The target is a DOD-type homing endonuclease domain-containing protein. Its site combines strand residues Y44, R83 and F85 with loops carrying R40, Y42 and the stretch from H71 to E77.

Target sequence: MVEFSRKVLSGFEVSSISDKTEYVRGYFDAEGSVPLNGSRPYIYFCQKDKKSLEEIKCFLAELGIACGEIHNPSTREDPNYWRFFVGAKSYSDFARVIGSRHPVKQRILEKMI

Starting binder, a helical minibinder of 76 residues: MSDKKRVNRLEDMVKEAKHMVKNVEPDMSKEGKKLIKEGEKALKDKDIKEIKKVSRKLFELFSPMMPPHDQALFEN

The two are predicted to dock like this:
Amino acid sequence: MVEFSRKVLSGFEVSSISDKTEYVRGYFDAEGSVPLNGSRPYIYFCQKDKKSLEEIKCFLAELGIACGEIHNPSTREDPNYWRFFVGAKSYSDFARVIGSRHPVKQRILEKMI
Amino acid sequence: MSDKKRVNRLEDMVKEAKHMVKNVEPDMSKEGKKLIKEGEKALKDKDIKEIKKVSRKLFELFSPMMPPHDQALFEN
């Protein structure tokens, strides 16, 4: 008897990468920070919810983008403020792979290419 | 600002600076590492004058990379 077999994985990883990229881009447009006034370059994410930052950092790592550790800059001043930086080595890759649909953030990211 | 608040703030600034030096360009990383060592010594010695000096230098180095709302965490 012939078993039904299906090659289930052929397109899944491409879709998952695209979905993760678009999710990170939307999150960056909402919660990400870049220099607005011509300061030295930086990219960071911050949030009250540490779990959502853990998820974003995981997606960035899967996309080949190096990031620093999630930390709280000052627990005594704000116990619900979590942050991580995108590493300077990955600024260009972040700008190219993730980018932004926010016009101001996109313009700033283009300077990092 | 009280001496206790100055100590607490420099402790937090040193901790944040240790994250930043791993993720910034080499020239900032080198100067940041120098100031971290000075800050740790000032804290160990409880030298309030040195604590104030290093806190100011750390803020001057890293504040260009901070949006205004983050600067409030470490402003002297």

All structures and outcomes here come from computed predictions, not from measurements. Each round mutates the template, meaning the best design so far.

## Round 1: positions 16 and 74

According to the prediction, E to K at position 16 with F to G at position 74 makes the binder far worse at holding the target. In the template, E16 forms a salt bridge with target R83 and a hydrogen bond with target H71, while binder F74 rests against target P73.

The mutant cannot be placed reliably. Charge repulsion and lost packing are both plausible causes, and the starting design remains the template.

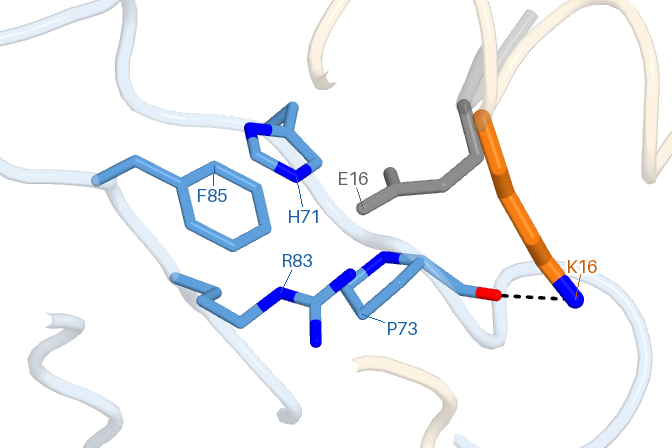
E to K at position 16 near target H71, P73, R83 and F85, with the old side chain gray, the new one orange and target residues blue. Throughout, dashed lines are the polar contacts of just the one model drawn; the text follows the consensus of the predictions, so the two can differ.

## Round 2: positions 16 and 66

Consider E to D at position 16 with M to E at position 66, which together leave predicted binding about the same. The binder shifts, and its shorter D16 still reaches target H71 and R83. Neither side chain at loop position 66 makes a lasting contact. The template stays.

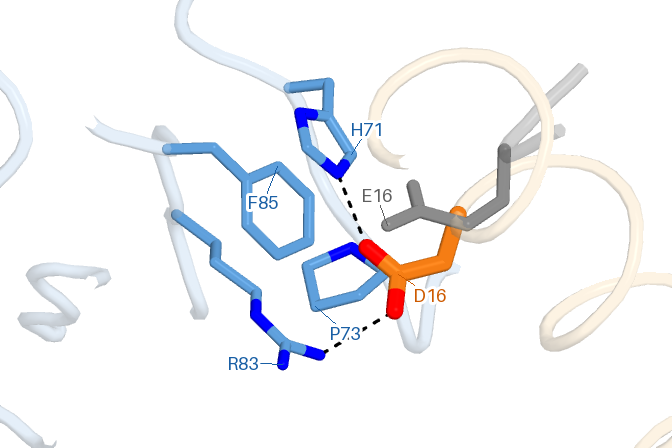
E to D at position 16, with target H71, P73, R83 and F85.

## Round 3: position 8

When N to W at position 8 is modeled, the complex is essentially unaffected. Both residues lie against target R76 from the binder's first helix, and a backbone hydrogen bond replaces the side-chain one. The larger ring appears to add little and is not kept.

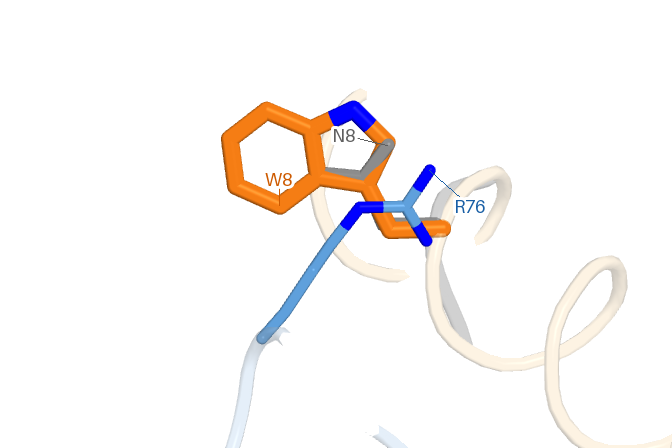
N to W at position 8, beside target R76.

## Round 4: positions 19 and 27

Carrying H to F at position 19 and D to W at position 27, the binder is impaired in predicted binding. Binder F19 extends the histidine's contact with target H71 to E69 and F85. In the second helix, W27 trades a salt bridge with target R40 for packing, and binder E25 loses its bridge to that arginine too. The lost charge pairs may outweigh the added contact, and both mutations are dropped.

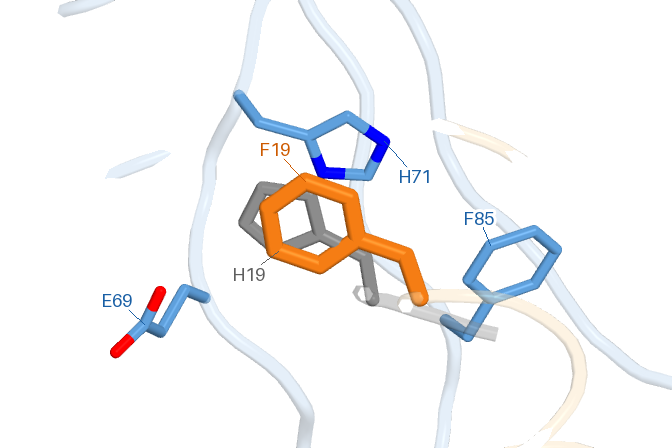
H to F at position 19, with target E69, H71 and F85.

## Round 5: position 23

The mutant with N to Y at position 23 is expected to bind less avidly than the template. Binder N23, late in the first helix, hydrogen-bonds to the backbone of target G68. Tyrosine loses that bond while adding packing against target C67 and G68. A bulky ring may fit this spot poorly, and N23 stays.

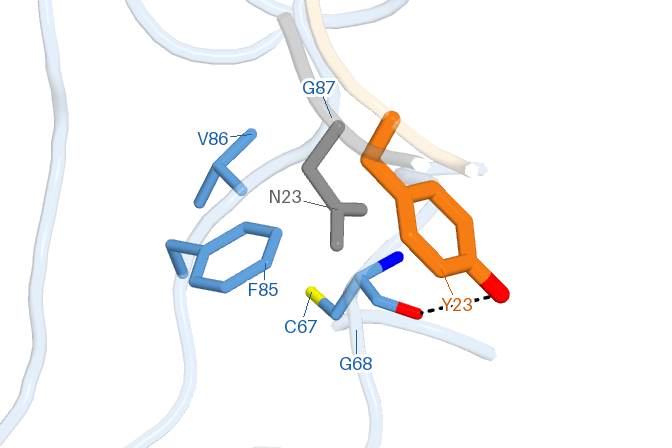
N to Y at position 23, with target C67, G68, F85 and G87.

## Round 6: positions 19 and 64

According to the prediction, H to Y at position 19 with P to A at position 64 makes the binder no better or worse at holding the target. Binder Y19 adds hydrogen bonds to the backbone of target E69 and F85. However, position 64 loses its backbone bond to target S39, and binder N23 lets go of target G68, F85 and G87. Gains and losses may cancel, and neither mutation is kept.

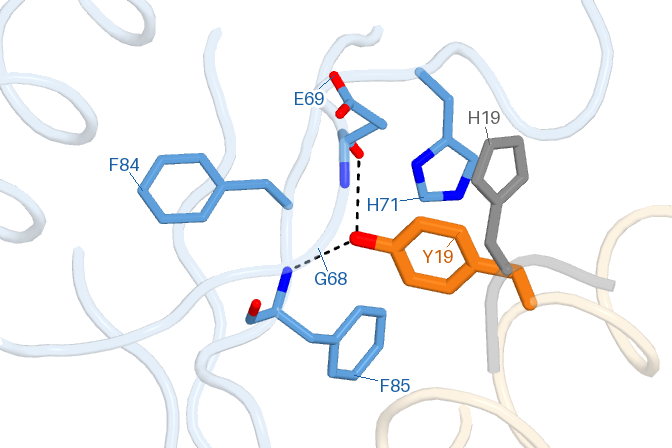
H to Y at position 19, with target G68, E69, H71 and F85.

## Round 7: positions 22 and 27

Consider K to R at position 22 with D to I at position 27, a pair that tends to leave modeled binding alone. Binder K22 only grazes target E69, and arginine finds no steady partner. Isoleucine gives up the salt bridge to target R40, suggesting that this bridge is dispensable. The template is unchanged.

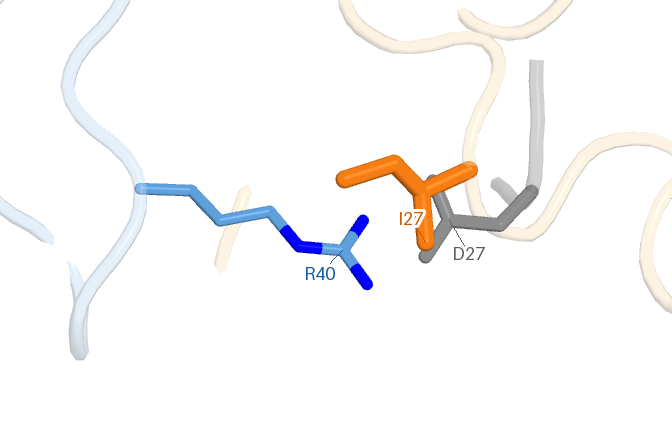
D to I at position 27, beside target R40.

## Round 8: position 23

When N to L at position 23 is modeled, the complex is destabilized. Leucine keeps the backbone bond to target A88 but loses the hydrogen bond to target G68 and the contact with target F85. Since leucine is close to asparagine in size, polarity probably matters here too. The mutation is dropped.

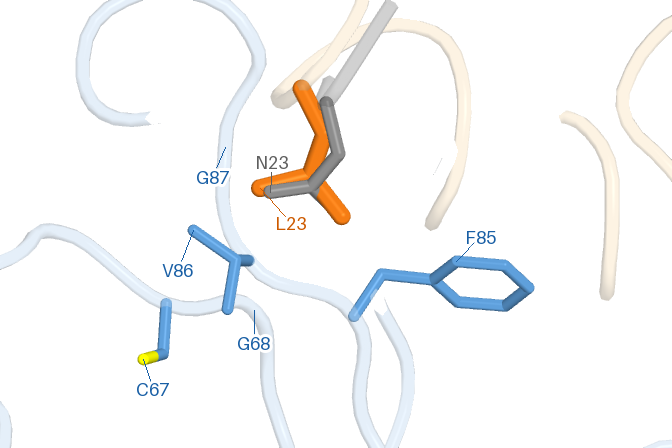
N to L at position 23, with target G68, F85 and G87.

## Round 9: positions 8 and 23

Carrying N to Q at position 8 and N to F at position 23, the binder is predicted to bind more weakly than the template. Binder Q8 still touches target R76 but without a hydrogen bond, and binder F23 loses the links to target G68's backbone and F85's ring, despite new packing nearby. This echoes the earlier results at position 23, though either mutation could contribute. Neither is kept.

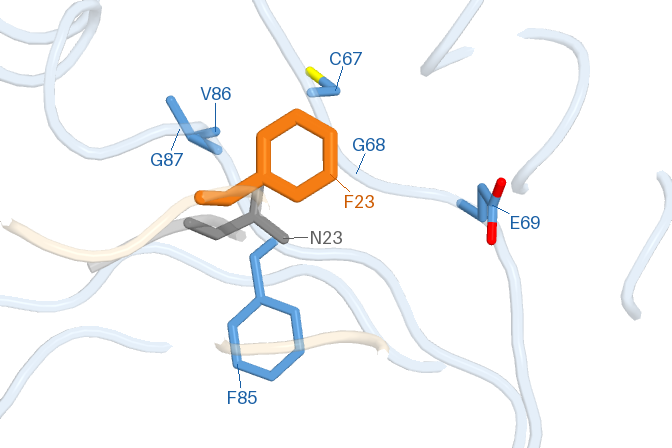
N to F at position 23, with target C67, G68, F85 and G87.

## Round 10: positions 65 and 67

The mutant with M to G at position 65 and P to M at position 67 is expected to bind far more avidly than the template. In the old binder loop, M65 leans on target Y42 and P67 on target Y44. Now the backbone of binder G65 hydrogen-bonds to target Y42 and R83, and binder M67 meets target P73. The binder also shifts, pairing its E31 with target R40.

Adding glycine and removing proline may free the loop to bring its backbone against the target, though neither mutation is tested alone. This design becomes the template.

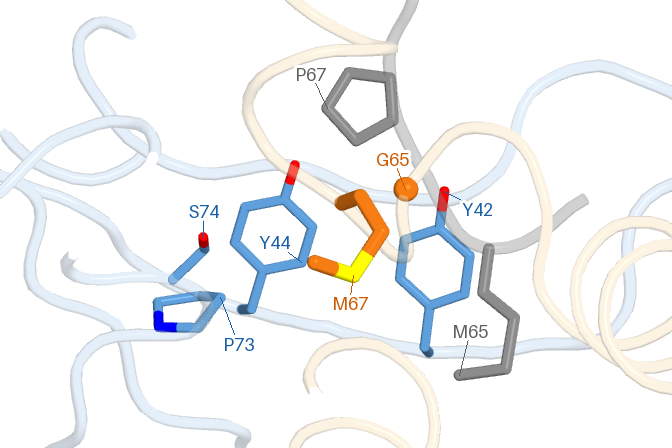
M to G at position 65 and P to M at position 67, with the old binder laid onto the new pose beside target Y42, Y44, P73 and S74.

## Round 11: position 16

According to the prediction, E to D at position 16 makes the binder far worse at holding the target. Aspartate keeps the polar links to target H71 and R83 but loses glutamate's packing against H71 and F85. Hydrogen bonds from binder D12 to target S74 and from binder M66 to target R83 also disappear.

Round 2 tolerates this mutation alongside another, so perhaps the new pose is less able to accommodate a shorter side chain. E16 stays.

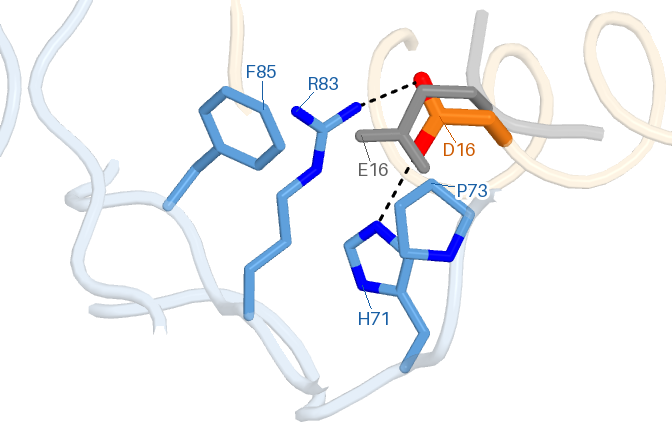
E to D at position 16, with target H71, P73, R83 and F85.

## Round 12: position 23

Consider N to D at position 23, which improves predicted binding. Aspartate keeps the packing against target F85 and G87 and the backbone bond to target A88, but loses one to target Y91. Farther away, binder E60 and S63 gain hydrogen bonds to target N37. A small polar residue seems to suit this position, although its own contacts do not explain the gain. The mutant becomes the template.

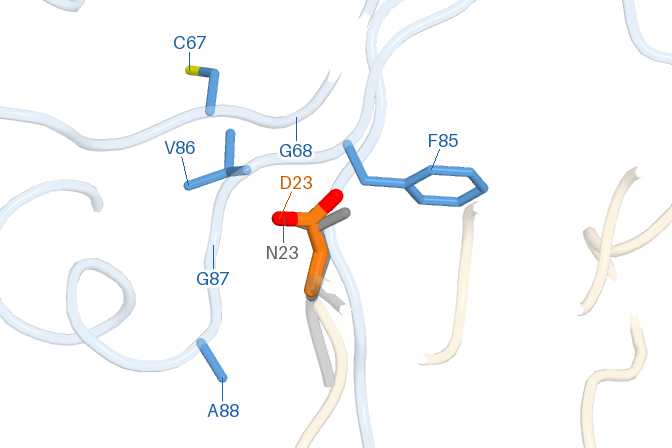
N to D at position 23, with target G68, F85, G87 and A88.

## Round 13: positions 23 and 62

When D to W at position 23 and F to Y at position 62 are modeled, the complex is destabilized. Tryptophan leaves target F85 and G87 for C67, G68 and E69, and binder E31 loses its bridge to target R40. Position 62 keeps its backbone bond to target Y42, so bulk at 23 is the likelier cause. Both mutations are dropped.

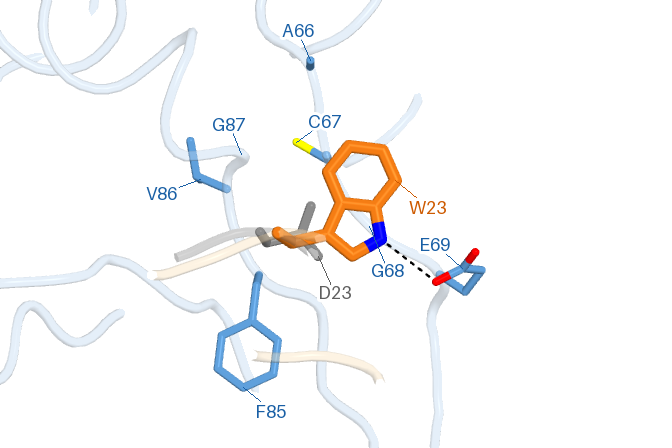
D to W at position 23, with target C67, G68, E69, F85 and G87.

## Round 14: positions 15 and 68

Carrying K to P at position 15 and P to S at position 68, the binder is severely impaired in predicted binding. Its K15 only brushes the target, but proline there may distort the first helix. Serine loses the packing of binder P68 against target P73 and Y81, and the pose shifts. Either mutation could be responsible, and the template stays.

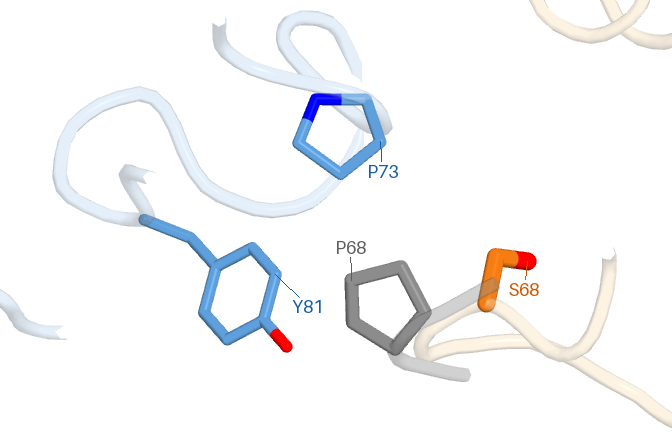
P to S at position 68, with target P73 and Y81.

## Round 15: positions 11 and 19

The mutant with E to A at position 11 and H to M at position 19 is expected to bind much as the template does. Alanine removes a salt bridge to target R76, while methionine keeps contact with target H71 and adds E69. Binder D12 still pairs with that arginine, which may soften the loss. Neither mutation is kept.

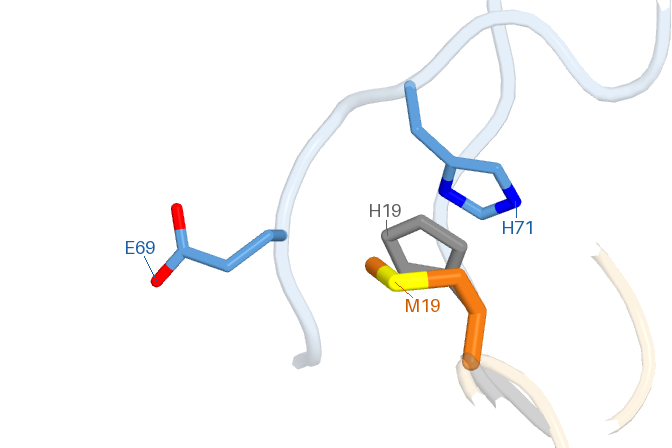
H to M at position 19, with target E69 and H71.

## Round 16: positions 12 and 63

According to the prediction, D to L at position 12 with S to D at position 63 makes the binder far worse at holding the target. Leucine still touches target R76 but forfeits the salt bridge to it and the hydrogen bond to target S74. Binder D63 loses serine's hydrogen bonds to target N37. Both polar patches may matter, and the mutations are dropped.

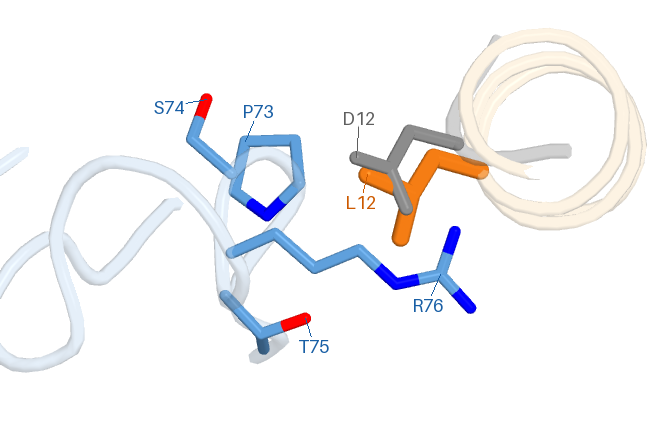
D to L at position 12, with target P73, S74, T75 and R76.

## The design and its interface

The best design comes from round 12 and is predicted to bind far better than the start. It carries N to D at position 23, M to G at position 65 and P to M at position 67.

Final sequence: MSDKKRVNRLEDMVKEAKHMVKDVEPDMSKEGKKLIKEGEKALKDKDIKEIKKVSRKLFELFSPGMMPHDQALFEN

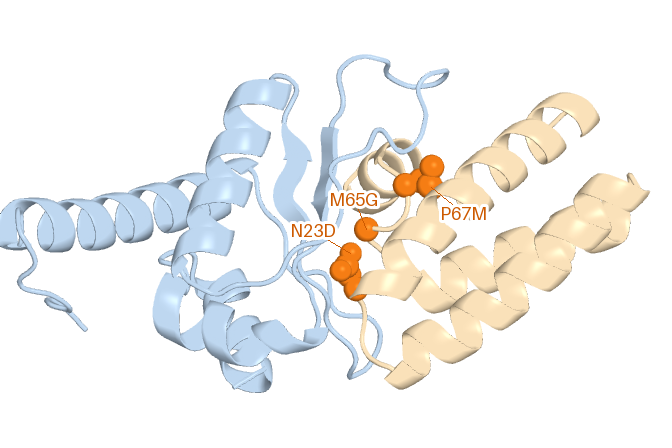
The final complex, with the target pale blue, the binder pale orange and side chains that differ from the start as orange spheres.

The predictions favor an acidic face on the binder's first helix, with D12 meeting target S74 and R76, and the longer E16 reaching target H71, R83 and F85. Position 23 does best small and polar, with aspartate preferred. Binder M20 and M28 supply hydrophobic contact around target Y42, and binder E31 pairs with target R40. In the loop, G65 and M67 are favored together, with backbone bonds to target Y42 and R83, flanked by binder S63 at target N37 and binder P68 at target P73 and Y81.

Binder positions 8, 11, 19 and 27 appear more forgiving, though aromatics at 19 and 27 together fare worse. The predictions argue against bulky or hydrophobic residues at 23 and against shortening E16 in the final pose. On the less certain evidence of paired mutations, they also disfavor a positive charge at 16, a nonpolar residue at 12 and proline within the first helix.